# Fitting a minibinder to a peptidase C51 domain

The surface this binder covers is made of strands, loops and a short helical stretch, with exposed aromatic rings among charged side chains. It belongs to a peptidase C51 domain-containing protein from Sphingobacteriaceae, and the binder is a 91-residue miniprotein. All structures and binding effects described here are computed, not measured.

Target sequence: MATIQALLGILCLIAVHSYSLSHSNLLKNPSADLQSRNRIVQLARNEIGVRELTGNNDGKRIAEYLKAVGLKQEAPWCAAFVSWVFQKAGFAQPRTAWSPAMFNNAVNVKQPQRAVVFGIYFPELKRVAHVGLVERVDGDWLITIEGNTNNNGSWEGDGVYRKRRHKKTIYSYADWVGKEASL

Starting binder sequence: MNYEELEKKLGVKLLTDPNDPIAHALELKSDKKKAILVLTKKQPSSKYYSKLFFEGKNISKEEAKELEKYYKFKEIKNQKELEEIIKEILK

Predicted complex (target, then binder):
């Protein structure tokens, strides 16, 4: 059952195939990747509007993000938010509160797309210290969904926001969906 | 930074939300040069750090790479330094 070709293309799905999790060839199903990317983005969209309770990295939902990465105390949470989204989408990884750990040779990509993790580098810290999710690419711009940020000019993040960021402000991209990452 | 003043004084264009707490991008343009200058900071009271990207064909690749390297993560302490850097880039 379920040849590699039966898992590809929308037209093949019309034949009412139900799956092949075990075909010996490890070719990815492009439709499954698209569905995973849409699921990740929708889960992140549902969180837009979450705010900290007091501005100290606190609040019930933010505690859930931190719990997804094994933290029980209030802490900076942009990477925890991204990790929580991937967890809810059924991915085992990423699972980290440490923004640099979202980027490595296995997952780094040069171009953004839906559900790619982006990172912003801070020269004073000599590391990536802010991360978020690409919702979509719009020319030289990304539409993003990000935790532990704001739109009010304060340096302290307080919630989950949709933002618009110029690609040149982005240091790195990681694609945790591609290849064999989802199961 | 007072980006409205920079836009009037130097003819540059802020491309990004001035209220973003982390990163801003300026379009620098003259008759001969076009570039994007990215400014990143960690906290409101911190200094900014630059990153420069030339666009277009009016500057040699070697000159562009030298300037991009020189302005990679260069510390910018205040608006006067930013104005001086923009003028130097656009020479």
């Amino acid at each position: 059952m379920a040849t590699i070709q039966a898992l590809l293309g929308i037209l093949c799905l019309i034949a009412v195939h139900s799956y092949s999790l075990s075909h010996s060839n490890l070719l990815k199903n492009p439709s499954a990747d698209l569905q995973s990317r849409n699921r990740i983005v929708q889960l992140a969209r549902n969180e837009i509007g979450v705010r900290e309770l007091t501005g100290n990295n606190d609040g019930k939902r933010i505690a859930e993000y931190l719990k997804a990465v094994g933290l029980k105390q209030e802490a900076p949470w942009c990477a925890a938010f991204v990790s929580w989204v991937f967890q809810k989408a059924g991915f085992a990884q990423p699972r980290t509160a440490w923004s640099p750990a979202m980027f490595n040779n296995a997952v780094n990509v040069k171009q953004p797309q839906r559900a790619v993790v982006f990172g912003i580098y801070f020269p004073e810290l000599k590391r990536v210290a802010h991360v978020g999710l690409v919702e979509r690419v719009d020319g030289d711009w990304l539409i993003t969904i990000e935790g532990n940020t704001n739109n009010n000019g304060s340096w302290e993040g307080d919630g989950v926001y949709r933002k618009r960021r110029h690609k040149k402000t982005i240091y790195s991209y990681a694609d945790w969906v591609g290849k064999e990452a989802s199961l | 930074m007072n980006y409205e003043e920079l836009e009037k004084k130097l003819g540059v264009k802020l491309l990004t939300d001035p209220n973003d707490p982390i990163a801003h991008a300026l379009e620098l343009k003259s008759d001969k040069k076009k570039a994007i200058l990215v400014l990143t900071k960690k906290q409101p009271s911190s200094k900014y750090y630059s990153k420069l990207f030339f666009e277009g064909k009016n500057i040699s690749k070697e000159e562009a790479k030298e300037l991009e390297k020189y302005y990679k993560f260069k510390e910018i302490k205040n608006q006067k330094e930013l104005e001086e850097i923009i003028k130097e880039i656009l020479k």

Each variant is made from, and compared with, the best design so far, called the reference. Edits always refer to the binder.

## 1. Variant F53L

Does F53L favour binding or disfavour it?

Prediction: Strongly disfavours it. Phe53, in the binder's third strand, lies against the target's Lys168. Leucine keeps that contact, and binder Leu15 newly meets target His166, but a flat ring may cover the lysine's long hydrocarbon stem better. Phe53 stays.

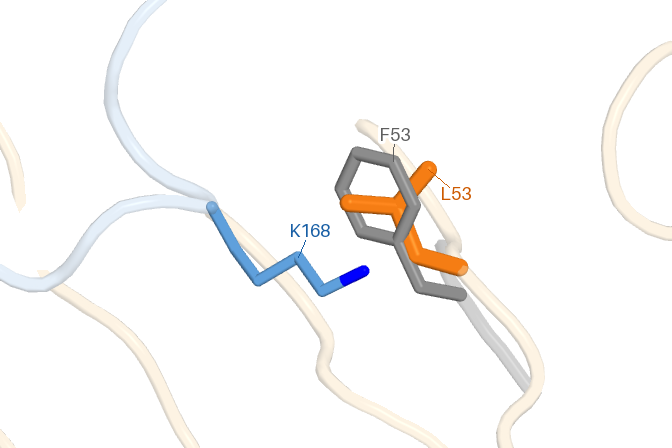
F53L beside target Lys168, with the old side chain gray, the new one orange and target residues blue. Each close-up shows one of several predicted models, with close polar atoms joined by dashes; only those that persist from model to model count as bonds in the text.

## 2. Variant V38A with K47H

Is the variant with V38A and K47H a poorer binder than the reference?

Prediction: No, a better one. In the second strand, Val38 touches target Lys168 and Thr169, whereas alanine meets only Thr169. In the third, Lys47 grazes target Glu124, while histidine finds no lasting partner. Binder Gln43 gains a backbone hydrogen bond to Glu124, and binder Lys42 leaves target Leu125. This comparison cannot apportion the credit, and both edits are carried forward.

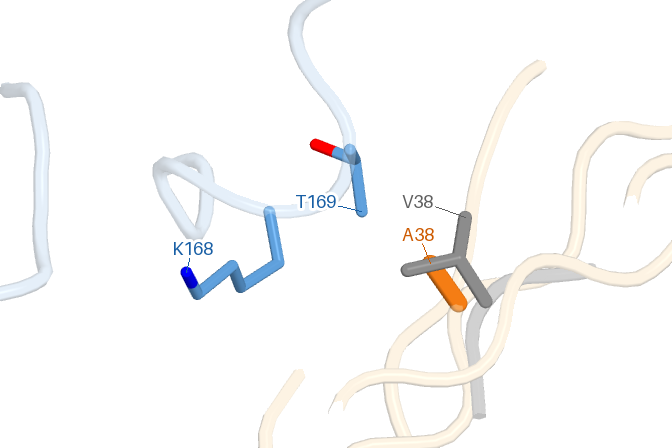
V38A with target Lys168 and Thr169.

## 3. Variant N19T

Would you say N19T pushes affinity up or down?

Prediction: Neither, it seems. Both residues at this loop position form a backbone-to-backbone hydrogen bond with target Gly153, which needs no particular side chain. Threonine adds a bond to the backbone of target Asn151 without evident benefit, so Asn19 remains.

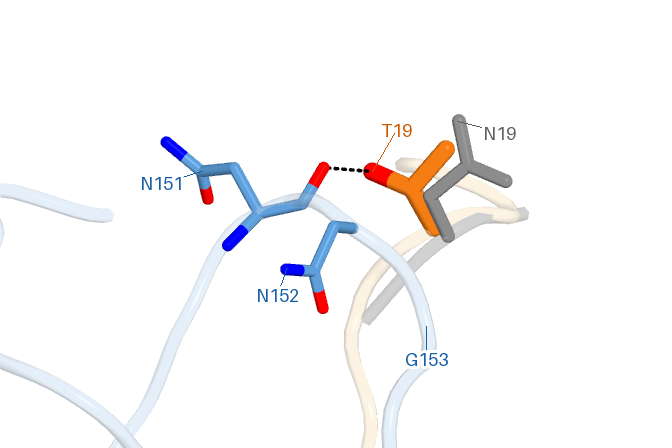
N19T with target Asn151, Asn152 and Gly153.

## 4. Variant Y49N

Does Y49N help binding or hinder it?

Prediction: Hinders it greatly. Tyr49, in the third strand, rests against target Pro123 and Glu124, while asparagine reaches only the proline. Aromatic rings sit well on proline, and a small amide probably cannot replace that broad surface. Binder Leu15 picks up target His166, but the edit is dropped.

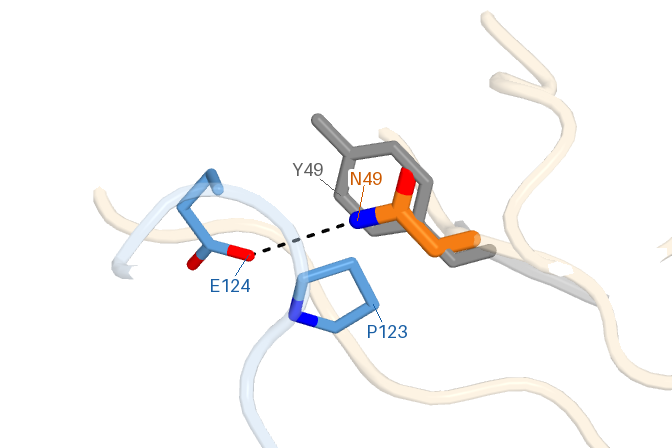
Y49N with target Pro123 and Glu124.

## 5. Variant H24S

Does the H24S variant bind less well than the reference?

Prediction: Yes, far less well. Histidine and serine alike only brush target Thr169 from the first strand, though binder Gln43 loses its backbone hydrogen bond to target Glu124. The contacts do not explain so large a drop; His24 may support the binder's own fold, and it is retained.

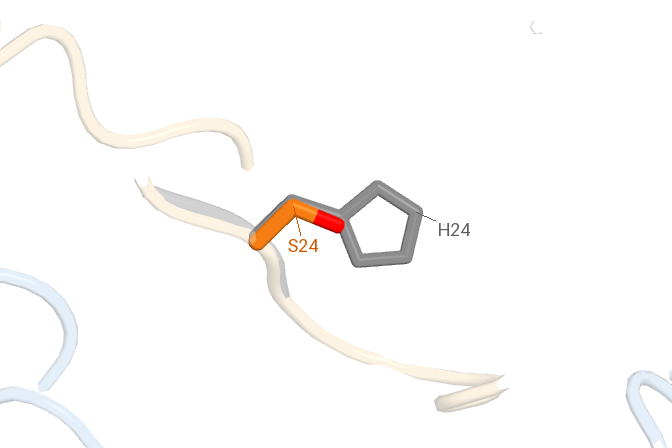
H24S, with no target residue near enough to draw.

## 6. Variant S45M

In your view, does S45M raise affinity or lower it?

Prediction: Neither, apparently. Loop residue Ser45 has no consistent target contact in the reference, and the longer methionine just skims target Trp155. So light a touch presumably buries little surface. Serine stays.

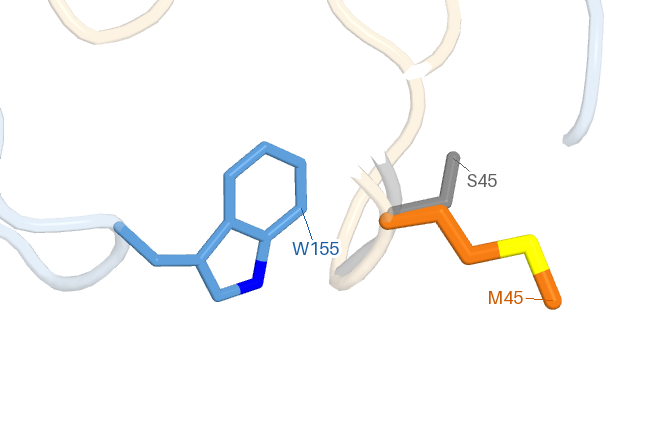
S45M beside target Trp155.

## 7. Variant S46T

Does S46T favour binding or work against it?

Prediction: Neither, it seems. Ser46, in the third strand, has no stable partner in the reference. Threonine, larger by a methyl group, makes only glancing contact with target Trp155, and the edit is not kept.

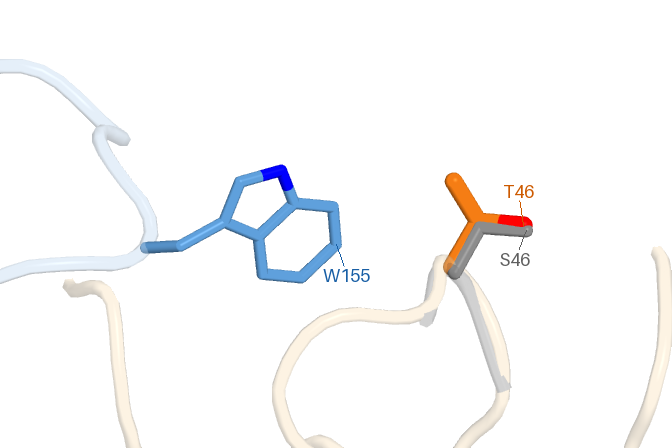
S46T beside target Trp155.

## 8. Variant I36T

Is the I36T variant a weaker binder than the reference?

Prediction: No, a roughly equivalent one. Ile36, in the second strand, lies against target His166 and Lys168. Threonine gives up His166 but both touches and hydrogen-bonds to Lys168, which also gains a salt bridge with binder Glu55. Polar gains may offset the lost packing, and the reference stands.

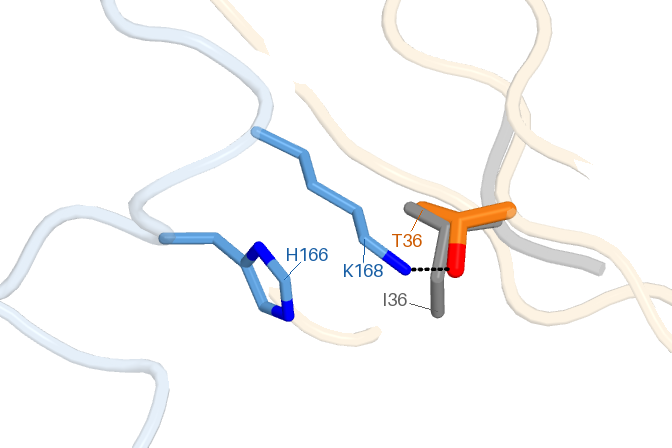
I36T with target His166 and Lys168.

## 9. Variant L15K

Which way do you think L15K moves affinity?

Prediction: Sharply down. Loop residue Leu15 rests on target Trp141. Lysine still reaches the ring, but probably brings charge to a spot better suited to hydrocarbon. Binder Asp17 gains a salt bridge with target Lys163, while binder Glu55 comes near the like-charged Asp140 of the target. Leucine is retained.

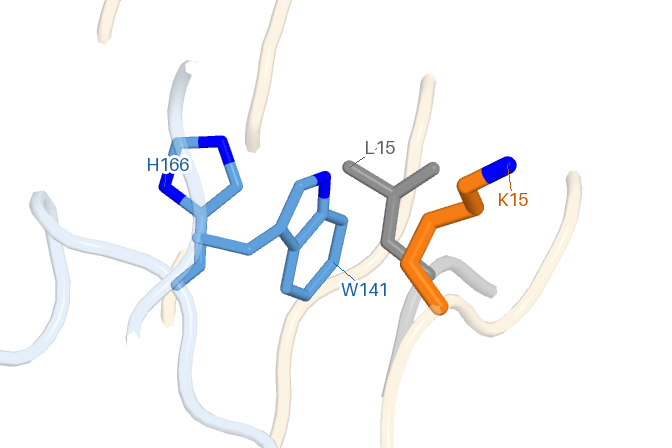
L15K with target Trp141 and His166.

## 10. Variant L15A with D20N

Do L15A and D20N together favour binding or disfavour it?

Prediction: Strongly disfavour it. In the reference, these loop residues place Leu15 on target Trp141 and Asp20 in salt bridges with target Lys163 and Arg165. The edits shrink the hydrophobic side chain and remove the negative charge, and either could be responsible. The variant cannot be placed reliably on the target, so its contacts are unknown. Neither edit is kept.

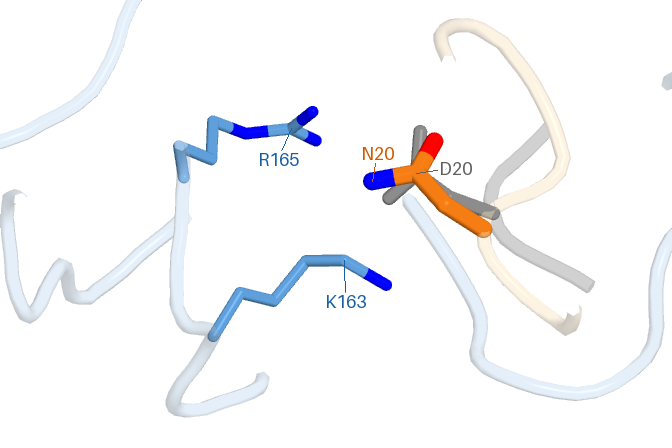
D20N, from the variant overlaid on the reference's pose, with target Lys163 and Arg165.

## 11. Variant I36L

Is the I36L variant a poorer binder than the reference?

Prediction: Yes, a poorer one. Leucine meets target His166 and Lys168 just as isoleucine does, so the contacts offer no explanation. Isoleucine and the tolerated threonine both branch at the beta carbon, a shape that suits strands, and this may matter more here than hydrophobicity. Ile36 stays.

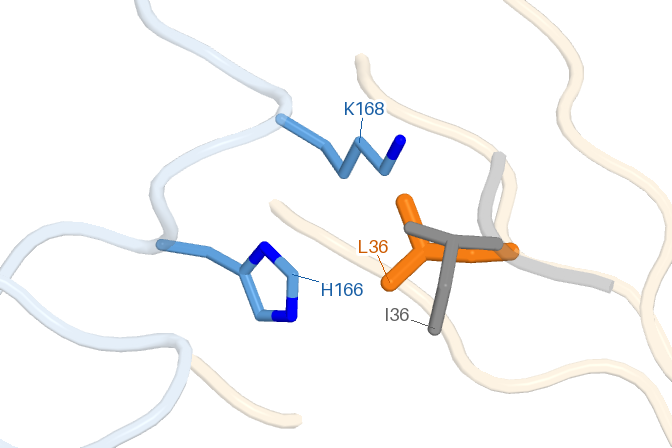
I36L with target His166 and Lys168.

## 12. Variant T16S with Q43W

Would you expect T16S and Q43W to push affinity up or down?

Prediction: Down. Both sit in loops. Thr16 lies against target Trp141, which serine, lacking the methyl group, hardly reaches. Tryptophan at 43 keeps glutamine's contact with target Trp155 but loses the backbone hydrogen bond to target Glu124. The effects cannot be separated, and both edits are discarded.

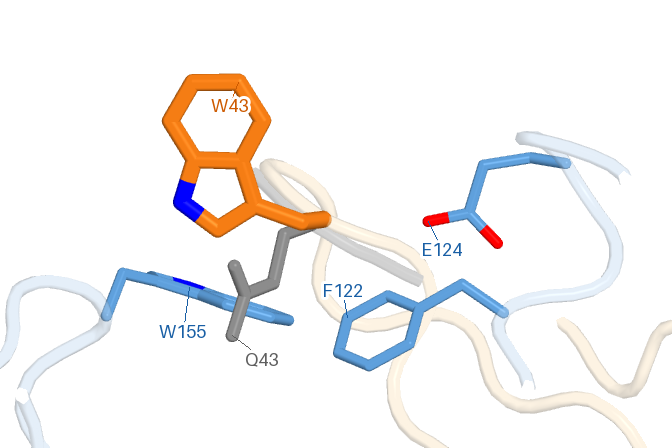
Q43W with target Phe122, Glu124 and Trp155.

## 13. Variant P21V with Q43Y

Do P21V and Q43Y help binding or harm it?

Prediction: Harm it badly. In the reference's loops, Pro21 touches target Asn150, and Gln43 engages target Glu124 and Trp155. No trustworthy arrangement of the complex emerges for the variant. Losing proline may loosen its loop, or a ring at 43 may fit poorly, but neither is tested alone. The reference is unchanged.

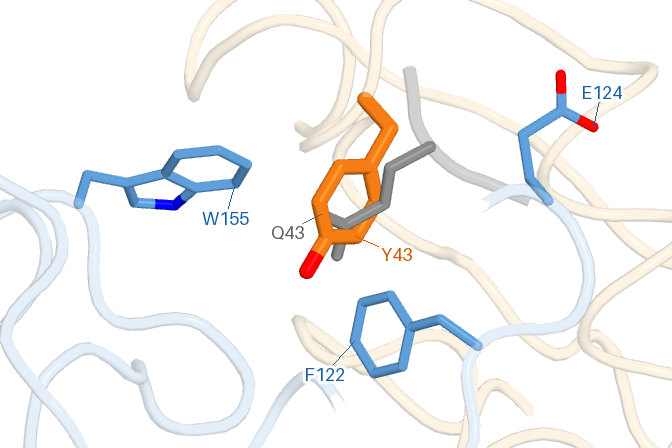
Q43Y with target Phe122, Glu124 and Trp155.

## 14. Variant H47K

Does the H47K variant bind less well than the reference?

Prediction: No, it binds better. Neither residue at this third-strand position holds a target contact, and binder Gln43 even loses its backbone hydrogen bond to target Glu124, so contacts do not account for the gain. The edit is kept, restoring the original lysine and leaving V38A as the only change from the start. The earlier gain therefore traces to Ala38, which perhaps sits more comfortably against target Thr169.

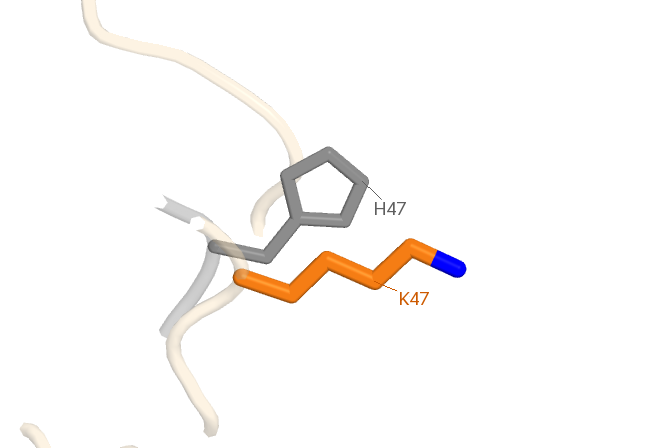
H47K, with no target residue close enough to show.

## 15. Variant K41Y with F73W

Do you think K41Y and F73W send affinity up or down?

Prediction: Down. In the second strand, Lys41 grazes target Phe122, while tyrosine makes no lasting contact. In the fourth, tryptophan touches target Tyr121 and Pro123 as Phe73 does. Binder Ala38 loses target Thr169 and binder Lys42 loses target Glu124, hinting that one or both larger rings shift the fit. Neither is adopted.

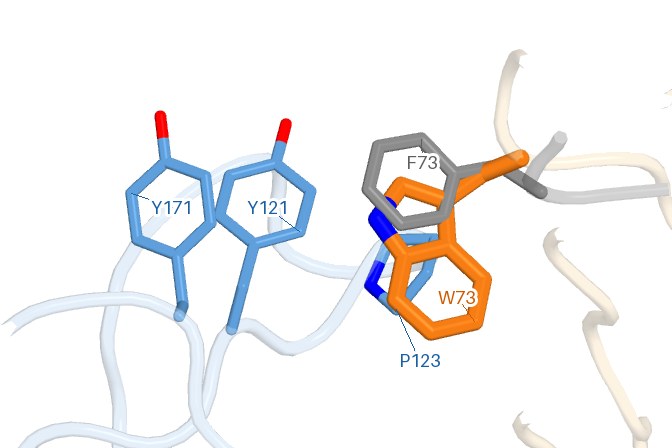
F73W with target Tyr121, Pro123 and Tyr171.

## 16. Variant K42Y

Does K42Y favour binding or disfavour it?

Prediction: Favours it. Lys42, in the second strand, touches target Phe122, Glu124 and Leu125, with a backbone hydrogen bond to Glu124. Tyrosine loses that bond but keeps those neighbours and also reaches target Trp155, plausibly filling this largely hydrophobic patch better. Binder Thr40 now meets Phe122, and binder Ser45 and Tyr49 hydrogen-bond to Glu124. The edit is kept.

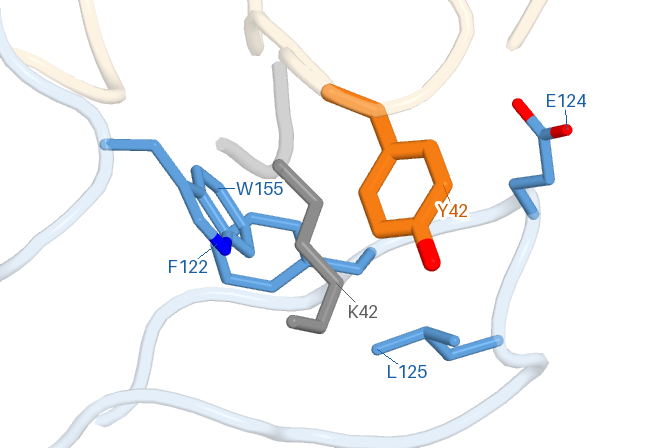
K42Y with target Phe122, Glu124, Leu125 and Trp155.

## What this target wants

The best design carries V38A and K42Y. Its interface is modelled with confidence, and it is predicted to bind far better than the start.

Final binder sequence: MNYEELEKKLGVKLLTDPNDPIAHALELKSDKKKAILALTKYQPSSKYYSKLFFEGKNISKEEAKELEKYYKFKEIKNQKELEEIIKEILK

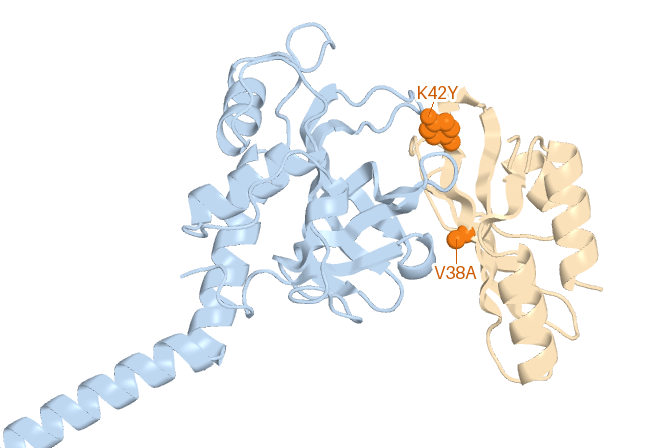
The final complex, with the target pale blue, the binder pale orange and side chains that differ from the start as orange spheres.

The predictions favour aromatic rings at particular binder positions: Tyr42 between target Phe122, Leu125 and Trp155, Tyr49 over target Pro123 and Glu124, and Phe53 along target Lys168. They also favour small Ala38 against target Thr169, hydrophobic Leu15 on target Trp141, a beta-branched residue at 36, and retaining His24 and Lys47.

The modelled interface further uses binder Asp20 against target Lys163 and Arg165, binder Ile22 against target Ile120, Phe122 and His130, and binder Phe73 against target Tyr121, Pro123 and Tyr171, though no variant isolates their contributions. Binder positions 19, 45 and 46 tolerate the substitutions tried.

The predictions argue against shrinking the rings at 49 and 53, putting lysine at 15 or using leucine at 36. Larger rings at 41, 43 and 73 also warrant caution, although they appear only in paired edits that lower predicted binding.